# Mutating a minibinder against a bacterial tetraphosphatase

The starting design was a 68-residue minibinder set against a sheet edge of a bacterial asymmetrical bis(5'-nucleosyl)-tetraphosphatase. Every structure and binding outcome described here came from computation, and none from experiment.

Target: MALREHSAGFIVFRRRDGLLEVLLIRSSEYSYWGFPKGLVDEGESDEEAARRELAEETGLTDIEVVDGFKTTDKYFYQREGKRIFKTVTFFAAFARSGEVRLSYEHSDYMWVEAHKALSLIKYKSLKEVLRQALQFLGYEEGEEQQDECGGGAAED

Starting design: QIEILQLDVSEYPDNLEELAEAIEEKLKEIVENGEDYILNLDGADEIPEDILIEVYNEVYDKAEAALQ

Co-folded model of the target and the binder:
Amino acid sequence: MALREHSAGFIVFRRRDGLLEVLLIRSSEYSYWGFPKGLVDEGESDEEAARRELAEETGLTDIEVVDGFKTTDKYFYQREGKRIFKTVTFFAAFARSGEVRLSYEHSDYMWVEAHKALSLIKYKSLKEVLRQALQFLGYEEGEEQQDECGGGAAED
Amino acid sequence: QIEILQLDVSEYPDNLEELAEAIEEKLKEIVENGEDYILNLDGADEIPEDILIEVYNEVYDKAEAALQ
């Protein structure tokens, strides 16, 4: 019989050089790109856990949460004879400042343009998590190219 | 080290038999060895979680029992 686990995390964006970039991290154990997340502690809300885990795993604290966005990833895993049904609530945020400083549990990080991030994520469900965040933000082909119909942003 | 299995379940919200068959097919590869795995579910939002868990447990237990 599968046990339940619930985690929360952030998809963290930043704007750099006219691009929307996303933070990807890679665990030392699994070597796959994903987002910062961790188990929700007793007495925490999902957002409180997501903020705490972001700070613990990456050192980032100066963020602006995207109001009204959240989505869920779900999967089964087996580890050391235990079967687990895992749910992850993801929020989205923009990093305003701060440098990434990984905990020892993660081997690498990168800031990468959002569409390239989609190609680097191997799990379809996690790609869909990112895709939903991008859709919520209105990001489909690059903000400078599609959102400006002759009177738009100065970046063109 | 850990096996990663992906299953799109977006088309099964009203057909638990097909869901069970899809999960069974994915698990055949792993249950024989008892190895660690992740089974990623894409499009699971419309399926109640307790239904997913019940189907998963039933399929897993059947596959495990068949290893004799």

The binder's first strand paired through Y37 and L39 with the backbone of target Q78 and F76. Its second helix laid I53 and Y56 over target F76, while its acidic residues met target R4, K74 and R83. The binder's N-terminal loop reached target Y30, Y32 and K122–K124.

Each variant was compared with its parent, the best design up to that point. All mutations were in the binder.

## I38V, E49D and Y60E

Per the model, binding after I38V, E49D and Y60E moved upward, and this variant became the parent. In the strand, V38 still touched target Y75 and Y77. In the helix, the shorter D49 kept a salt bridge to target K74 but lost that to R4. E60 traded a hydrogen bond with target Q78 for a salt bridge with R83, a plausible but unisolated source of the gain.

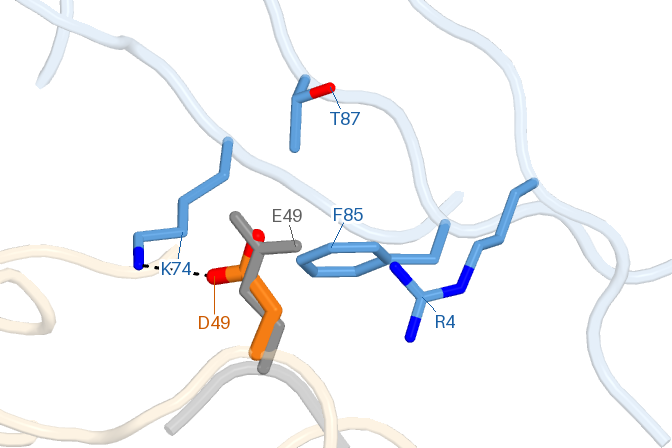
E49D beside target R4, K74 and F85, with the old side chain gray, the new one orange and target residues blue. Dashes in these pictures mark polar contacts in a single prediction; the discussion ignores those that don't recur across predictions.

## L19F, L52I and E60Y

With L19F, L52I and E60Y, predicted binding deteriorated. Tyrosine at binder position 60 regained target Q78 but gave up the charge pairing with R83, perhaps a poor exchange. Binder I52 added contact with target F85, while neighbouring I53 left F76. Binder position 19 lay outside the interface.

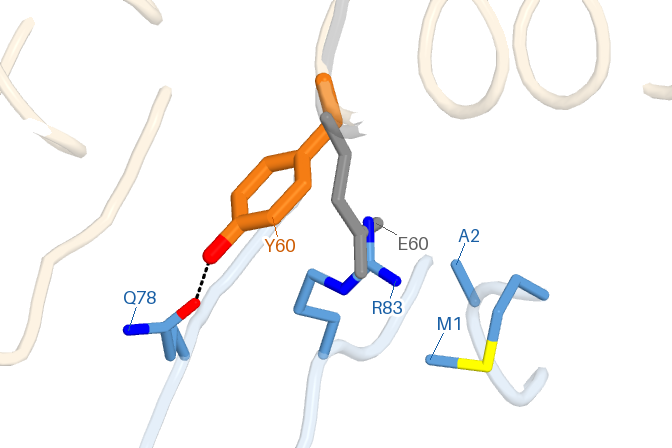
E60Y near target Q78 and R83.

## G34D, L39K, L41F and E60D

Swapping in G34D, L39K, L41F and E60D left a far weaker predicted binder, with no reliable placement. Both leucines had adjoined target F76, and added charge or bulk may have disrupted the pairing strand.

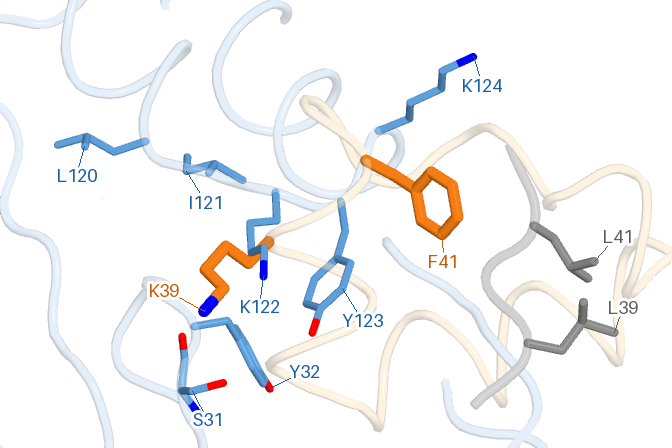
L39K and L41F overlaid on the parent's pose, near target Y32 and L120–K124.

## I4Y, Q6F and D36S

The I4Y, Q6F and D36S variant was predicted to bind about as strongly as the parent, which was retained. Binder Y4 still met target Y123, but F6 lost the hydrogen bonds to the K122 and K124 backbone, and S36 released target Q78–E80. These loop contacts seemed dispensable, although a new backbone bond between binder L41 and target K74 may have compensated.

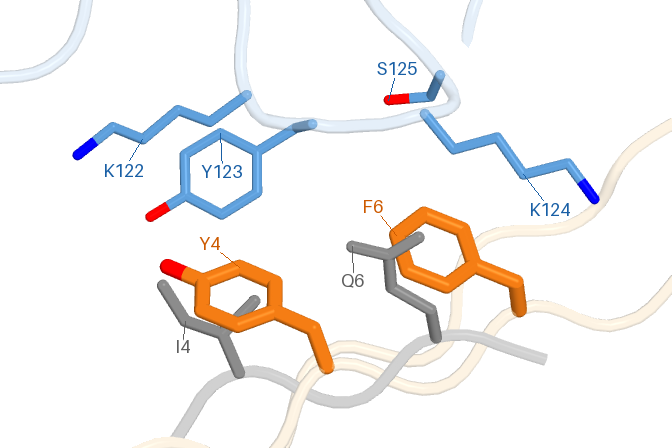
Q6F and I4Y beside target K122–S125.

## P13A and Y56F

For the P13A and Y56F variant, the modelled interface bound worse. Binder F56 touched target A2, F76 and R83 as tyrosine had, and position 13 had no lasting target contact. The contacts did not explain the decline.

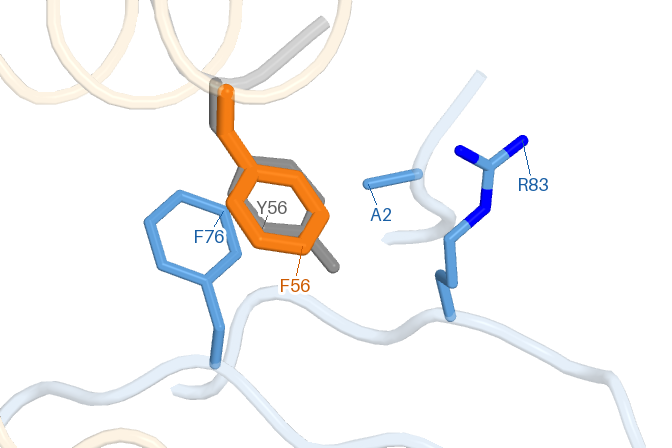
Y56F among target A2, F76 and R83.

## D36S and Y37N

The predicted grip of the D36S and Y37N variant loosened. Binder N37 only grazed target F76–Q78, losing the tyrosine's packing and backbone pairing with Q78. Since D36S had been tolerated in another combination, Y37N was the likelier cause.

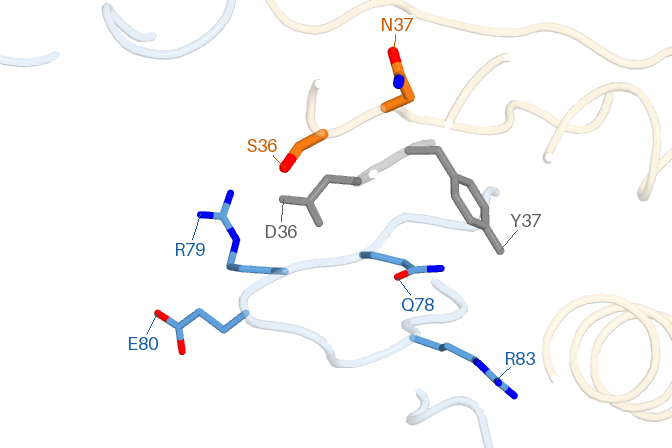
Y37N and D36S near target Q78–E80.

## L41F and I47Q

After L41F and I47Q, computed binding fell steeply, and no dependable pose emerged. Binder L41 had rested on target F76, whereas I47, in a loop, had only brushed K74. A bulkier ring might have fitted poorly, or the polar glutamine might have unsettled the binder's fold.

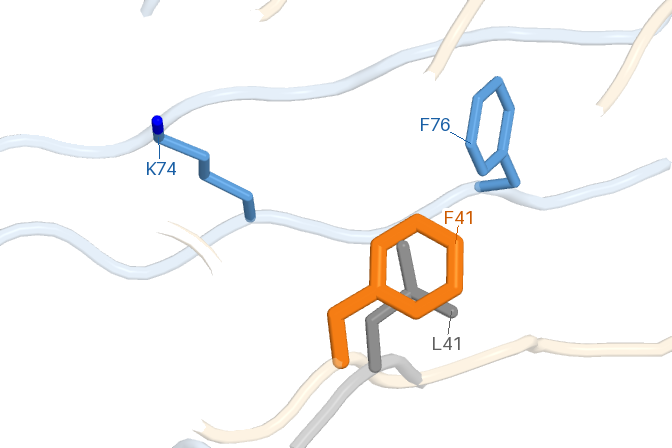
L41F beside target K74 and F76.

## I4M, Q6F, Y37K and L52V

With I4M, Q6F, Y37K and L52V, predicted binding deteriorated greatly, and the binder could not be placed with confidence. Q6F had been tolerated earlier, pointing towards the other mutations, which altered side chains that had met target Y123, Q78 and F76, respectively.

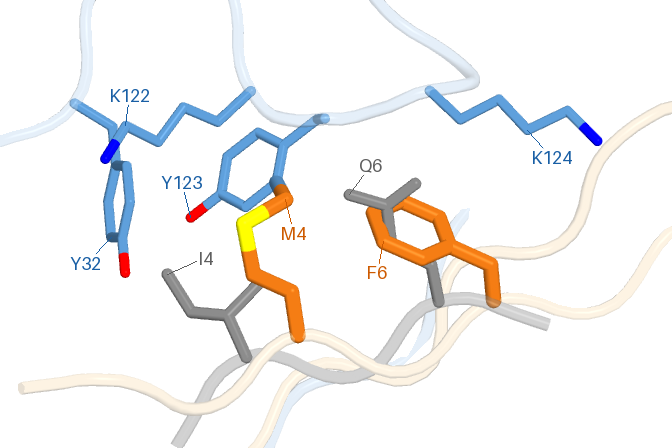
Q6F and I4M near target Y32 and K122–K124.

## Y56I and E60V

Introducing Y56I and E60V gave a weaker predicted binder. Binder I56 reached only target F76, where tyrosine had also spanned A2 and R83, and V60 could not form a salt bridge with R83. The helix probably suffered from losing both coverage and charge.

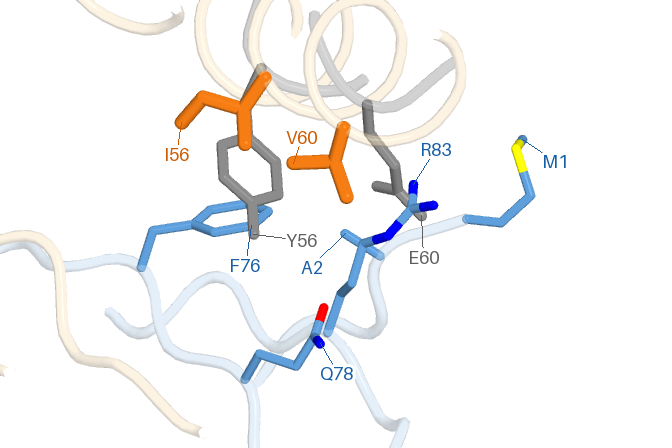
Y56I and E60V near target A2, F76 and R83.

## Q6E, D49H and D50E

The Q6E, D49H and D50E variant was expected to bind more weakly than the parent. Binder E50 preserved a salt bridge to target R4, and E6 kept a bond to the K124 backbone but not K122. Binder H49 touched target K74 without pairing with its charge, a plausible cost.

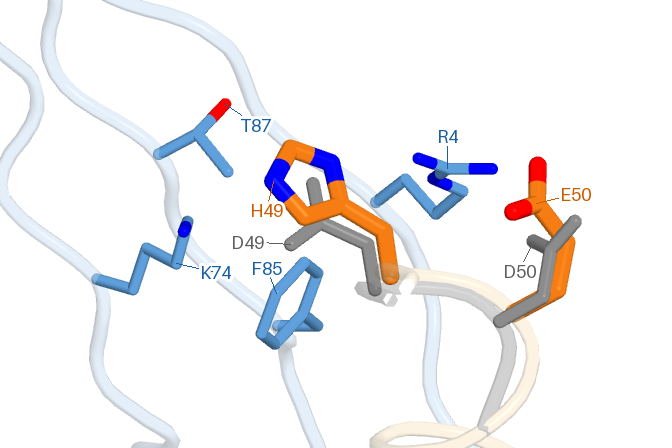
D49H and D50E beside target R4, K74 and F85.

## Y37E, I53H and E60M

For Y37E, I53H and E60M, the computed interface bound far worse. Binder H53 bonded to the backbone of target A2 but left F76, suggesting that a polar ring suited this aromatic patch poorly. Binder E37 retained only backbone pairing with target Q78, and M60 lost the salt bridge to R83.

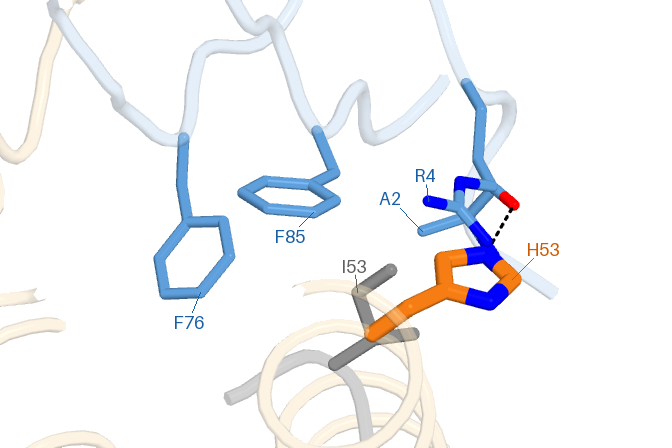
I53H among target A2, R4, F76 and F85.

## G34V, D50W, Y56W and N57V

The modelled grip of the G34V, D50W, Y56W and N57V variant loosened drastically, leaving no trustworthy pose. The helix lost the acid that had paired with target R4 and the amide that had bonded to the A2 backbone. Two tryptophans may also have crowded the interface.

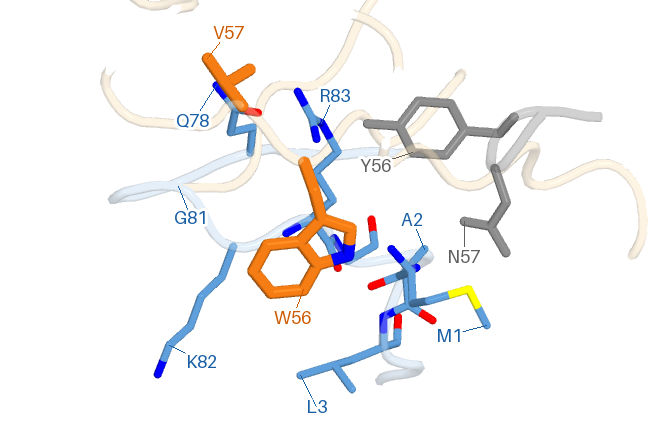
Y56W and N57V overlaid on the parent's pose, near target M1–L3 and G81–I84.

## D42N, Y56F and E60W

Per the model, binding after D42N, Y56F and E60W moved downward. Binder N42, like the aspartate, only skimmed target K124 and S125. Binder F56 lost target A2, and W60 lay against R83 without a salt bridge, so the helix was the likelier source of the loss.

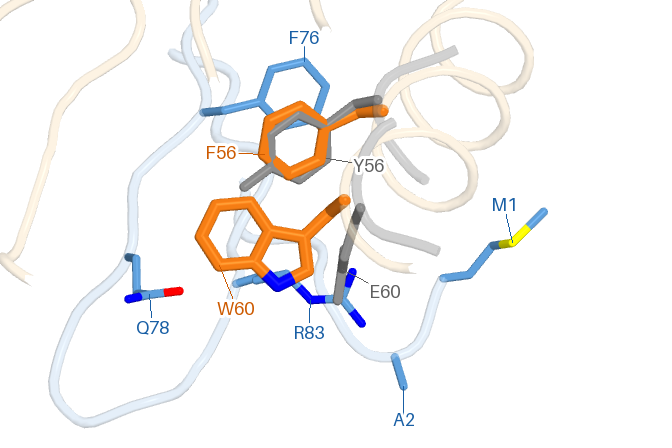
Y56F and E60W near target A2, F76 and R83.

## Y37Q and V38H

With Y37Q and V38H, predicted binding deteriorated sharply. Binder Q37 kept its backbone bond to target Q78 but lost the packing, and H38 touched Y77 but no longer Y75. Backbone pairing apparently needed support from more hydrophobic side chains.

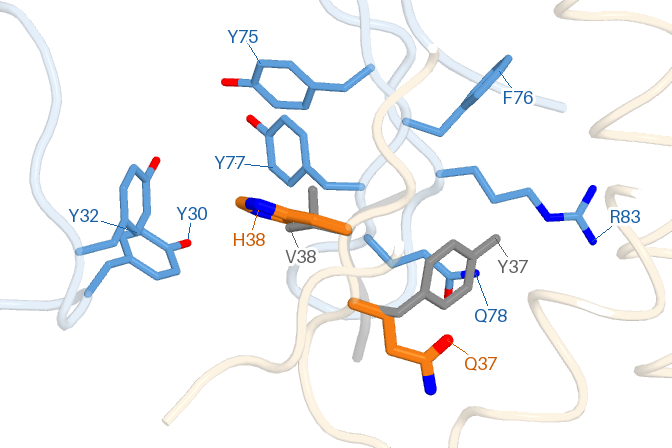
V38H and Y37Q along target Y75–Q78.

## Q6N, L19F, D42T and N57D

Swapping in Q6N, L19F, D42T and N57D produced a stronger predicted binder, which became the parent. Binder D57 kept the hydrogen bond to the backbone of target A2 and added a salt bridge with R83. Binder T42 settled against target S125, N6 touched K124 without the earlier hydrogen bonds, and F19 remained outside the interface. The new charge pair offered a likely explanation, though it was not tested alone.

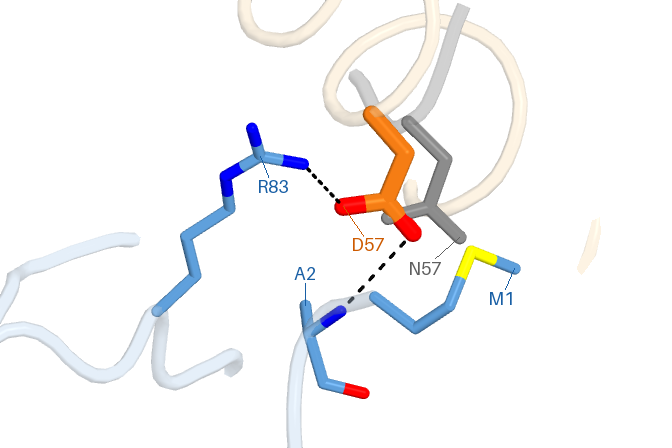
N57D beside target M1, A2 and R83.

## N40P and A63L

The N40P and A63L variant was predicted to bind more strongly and replaced the parent. Binder P40 stayed against target Y123 but gave up a hydrogen bond to S125, while binder I2 and Y37 gained backbone bonds to target Y32 and Q78. Proline may have stiffened the strand favourably. Binder L63 made no persistent target contact, but could have stabilised its helix.

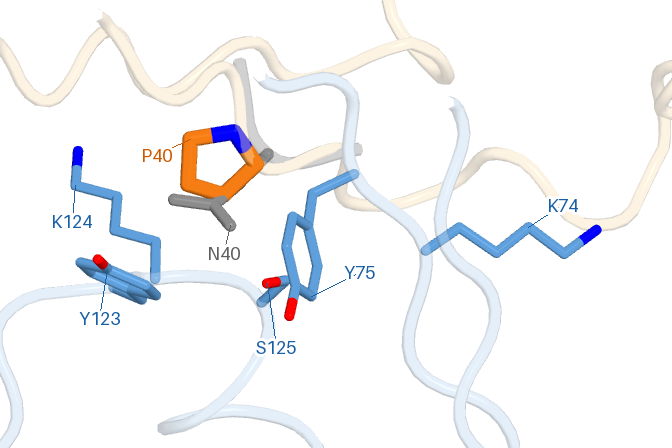
N40P near target Y75 and Y123–S125.

## Y37F, T42Y and D57K

For Y37F, T42Y and D57K, the modelled interface bound much worse. Binder F37 preserved the contacts with target Q78, and Y42 extended to E128. Binder K57, however, lost target M1, A2 and R83, plausibly because its positive charge was repelled by the arginine.

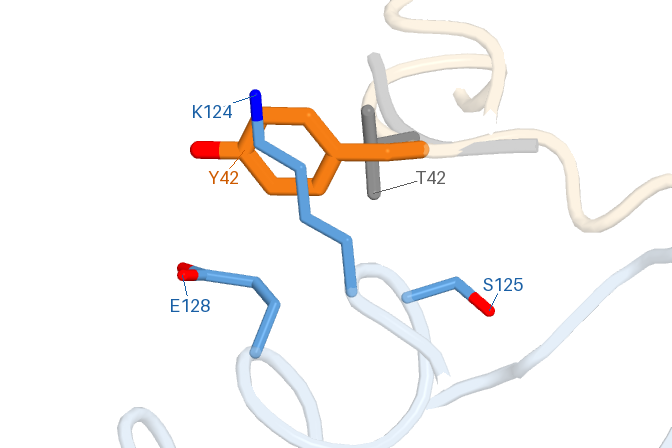
T42Y beside target K124, S125 and E128.

## I4S, E35L, L41F and E60R

The predicted grip of the I4S, E35L, L41F and E60R variant loosened greatly. Binder S4 lost target Y32 and K122, and R60, despite bonding to Q78, brought positive charge close to R83. Binder position 35 remained marginal. Binder F41 kept its contacts and added target Y75, so direct evidence of crowding was lacking, although L39 no longer lay against F76.

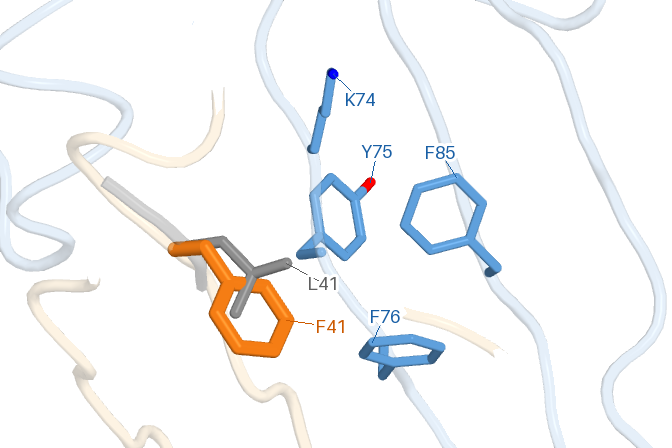
L41F among target K74–F76 and F85.

## N6R, D36E, D50V and E64R

After N6R, D36E, D50V and E64R, computed binding dropped steeply, with no credible pose. The helix lost salt bridges to target R4 and R83, and the new arginines replaced residues facing the basic K124 and R83. Charge mismatch seemed more likely responsible than the conservative D36E in a peripheral loop.

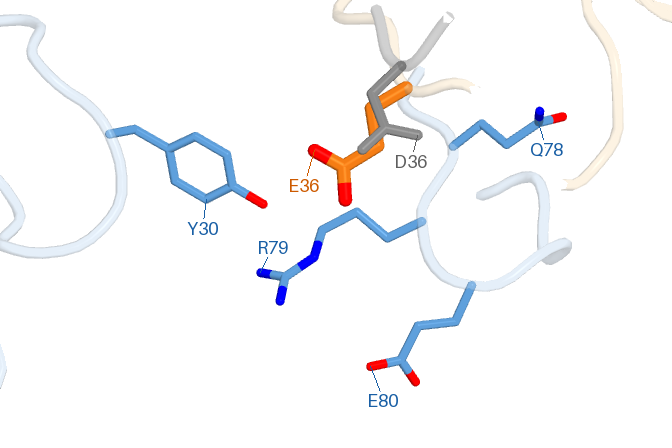
D36E near target Y30 and Q78–E80.

## What the target wants from a binder

The best design carried Q6N, L19F, I38V, N40P, D42T, E49D, N57D, Y60E and A63L. It had a confidently modelled interface and was predicted to bind far better than the starting design.

Final design: QIEILNLDVSEYPDNLEEFAEAIEEKLKEIVENGEDYVLPLTGADEIPDDILIEVYDEVEDKLEAALQ

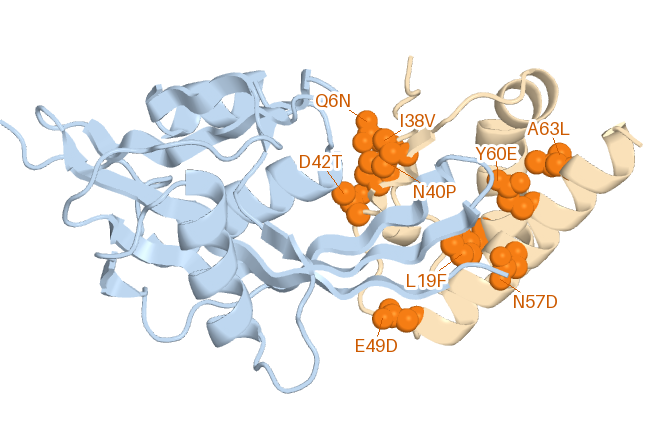
The final complex, with the target pale blue, the binder pale orange and side chains differing from the start shown as orange spheres.

Because mutations always came in groups, individual preferences remained inferences. The predictions favoured a binder strand pairing through Y37, L39 and L41 with target Q78, F76 and K74, with small nonpolar V38 and P40 against target Y75, Y77 and Y123. In the helix, they favoured aliphatic L52 and I53 and aromatic Y56 over target F76 and F85. Acids surrounded this patch: binder D49 for target K74, D50 for R4, and D57, E60, D61 and E64 near R83. Binder I2 and I4 supplied hydrophobic contact with target Y30, Y32 and Y123, while position 6 appeared more tolerant.

The predictions disfavoured variants that removed the helix's acids, placed positive charge near target R83, put polar side chains at binder positions 38 or 53, replaced binder Y37 or Y56, or enlarged binder L41 to phenylalanine.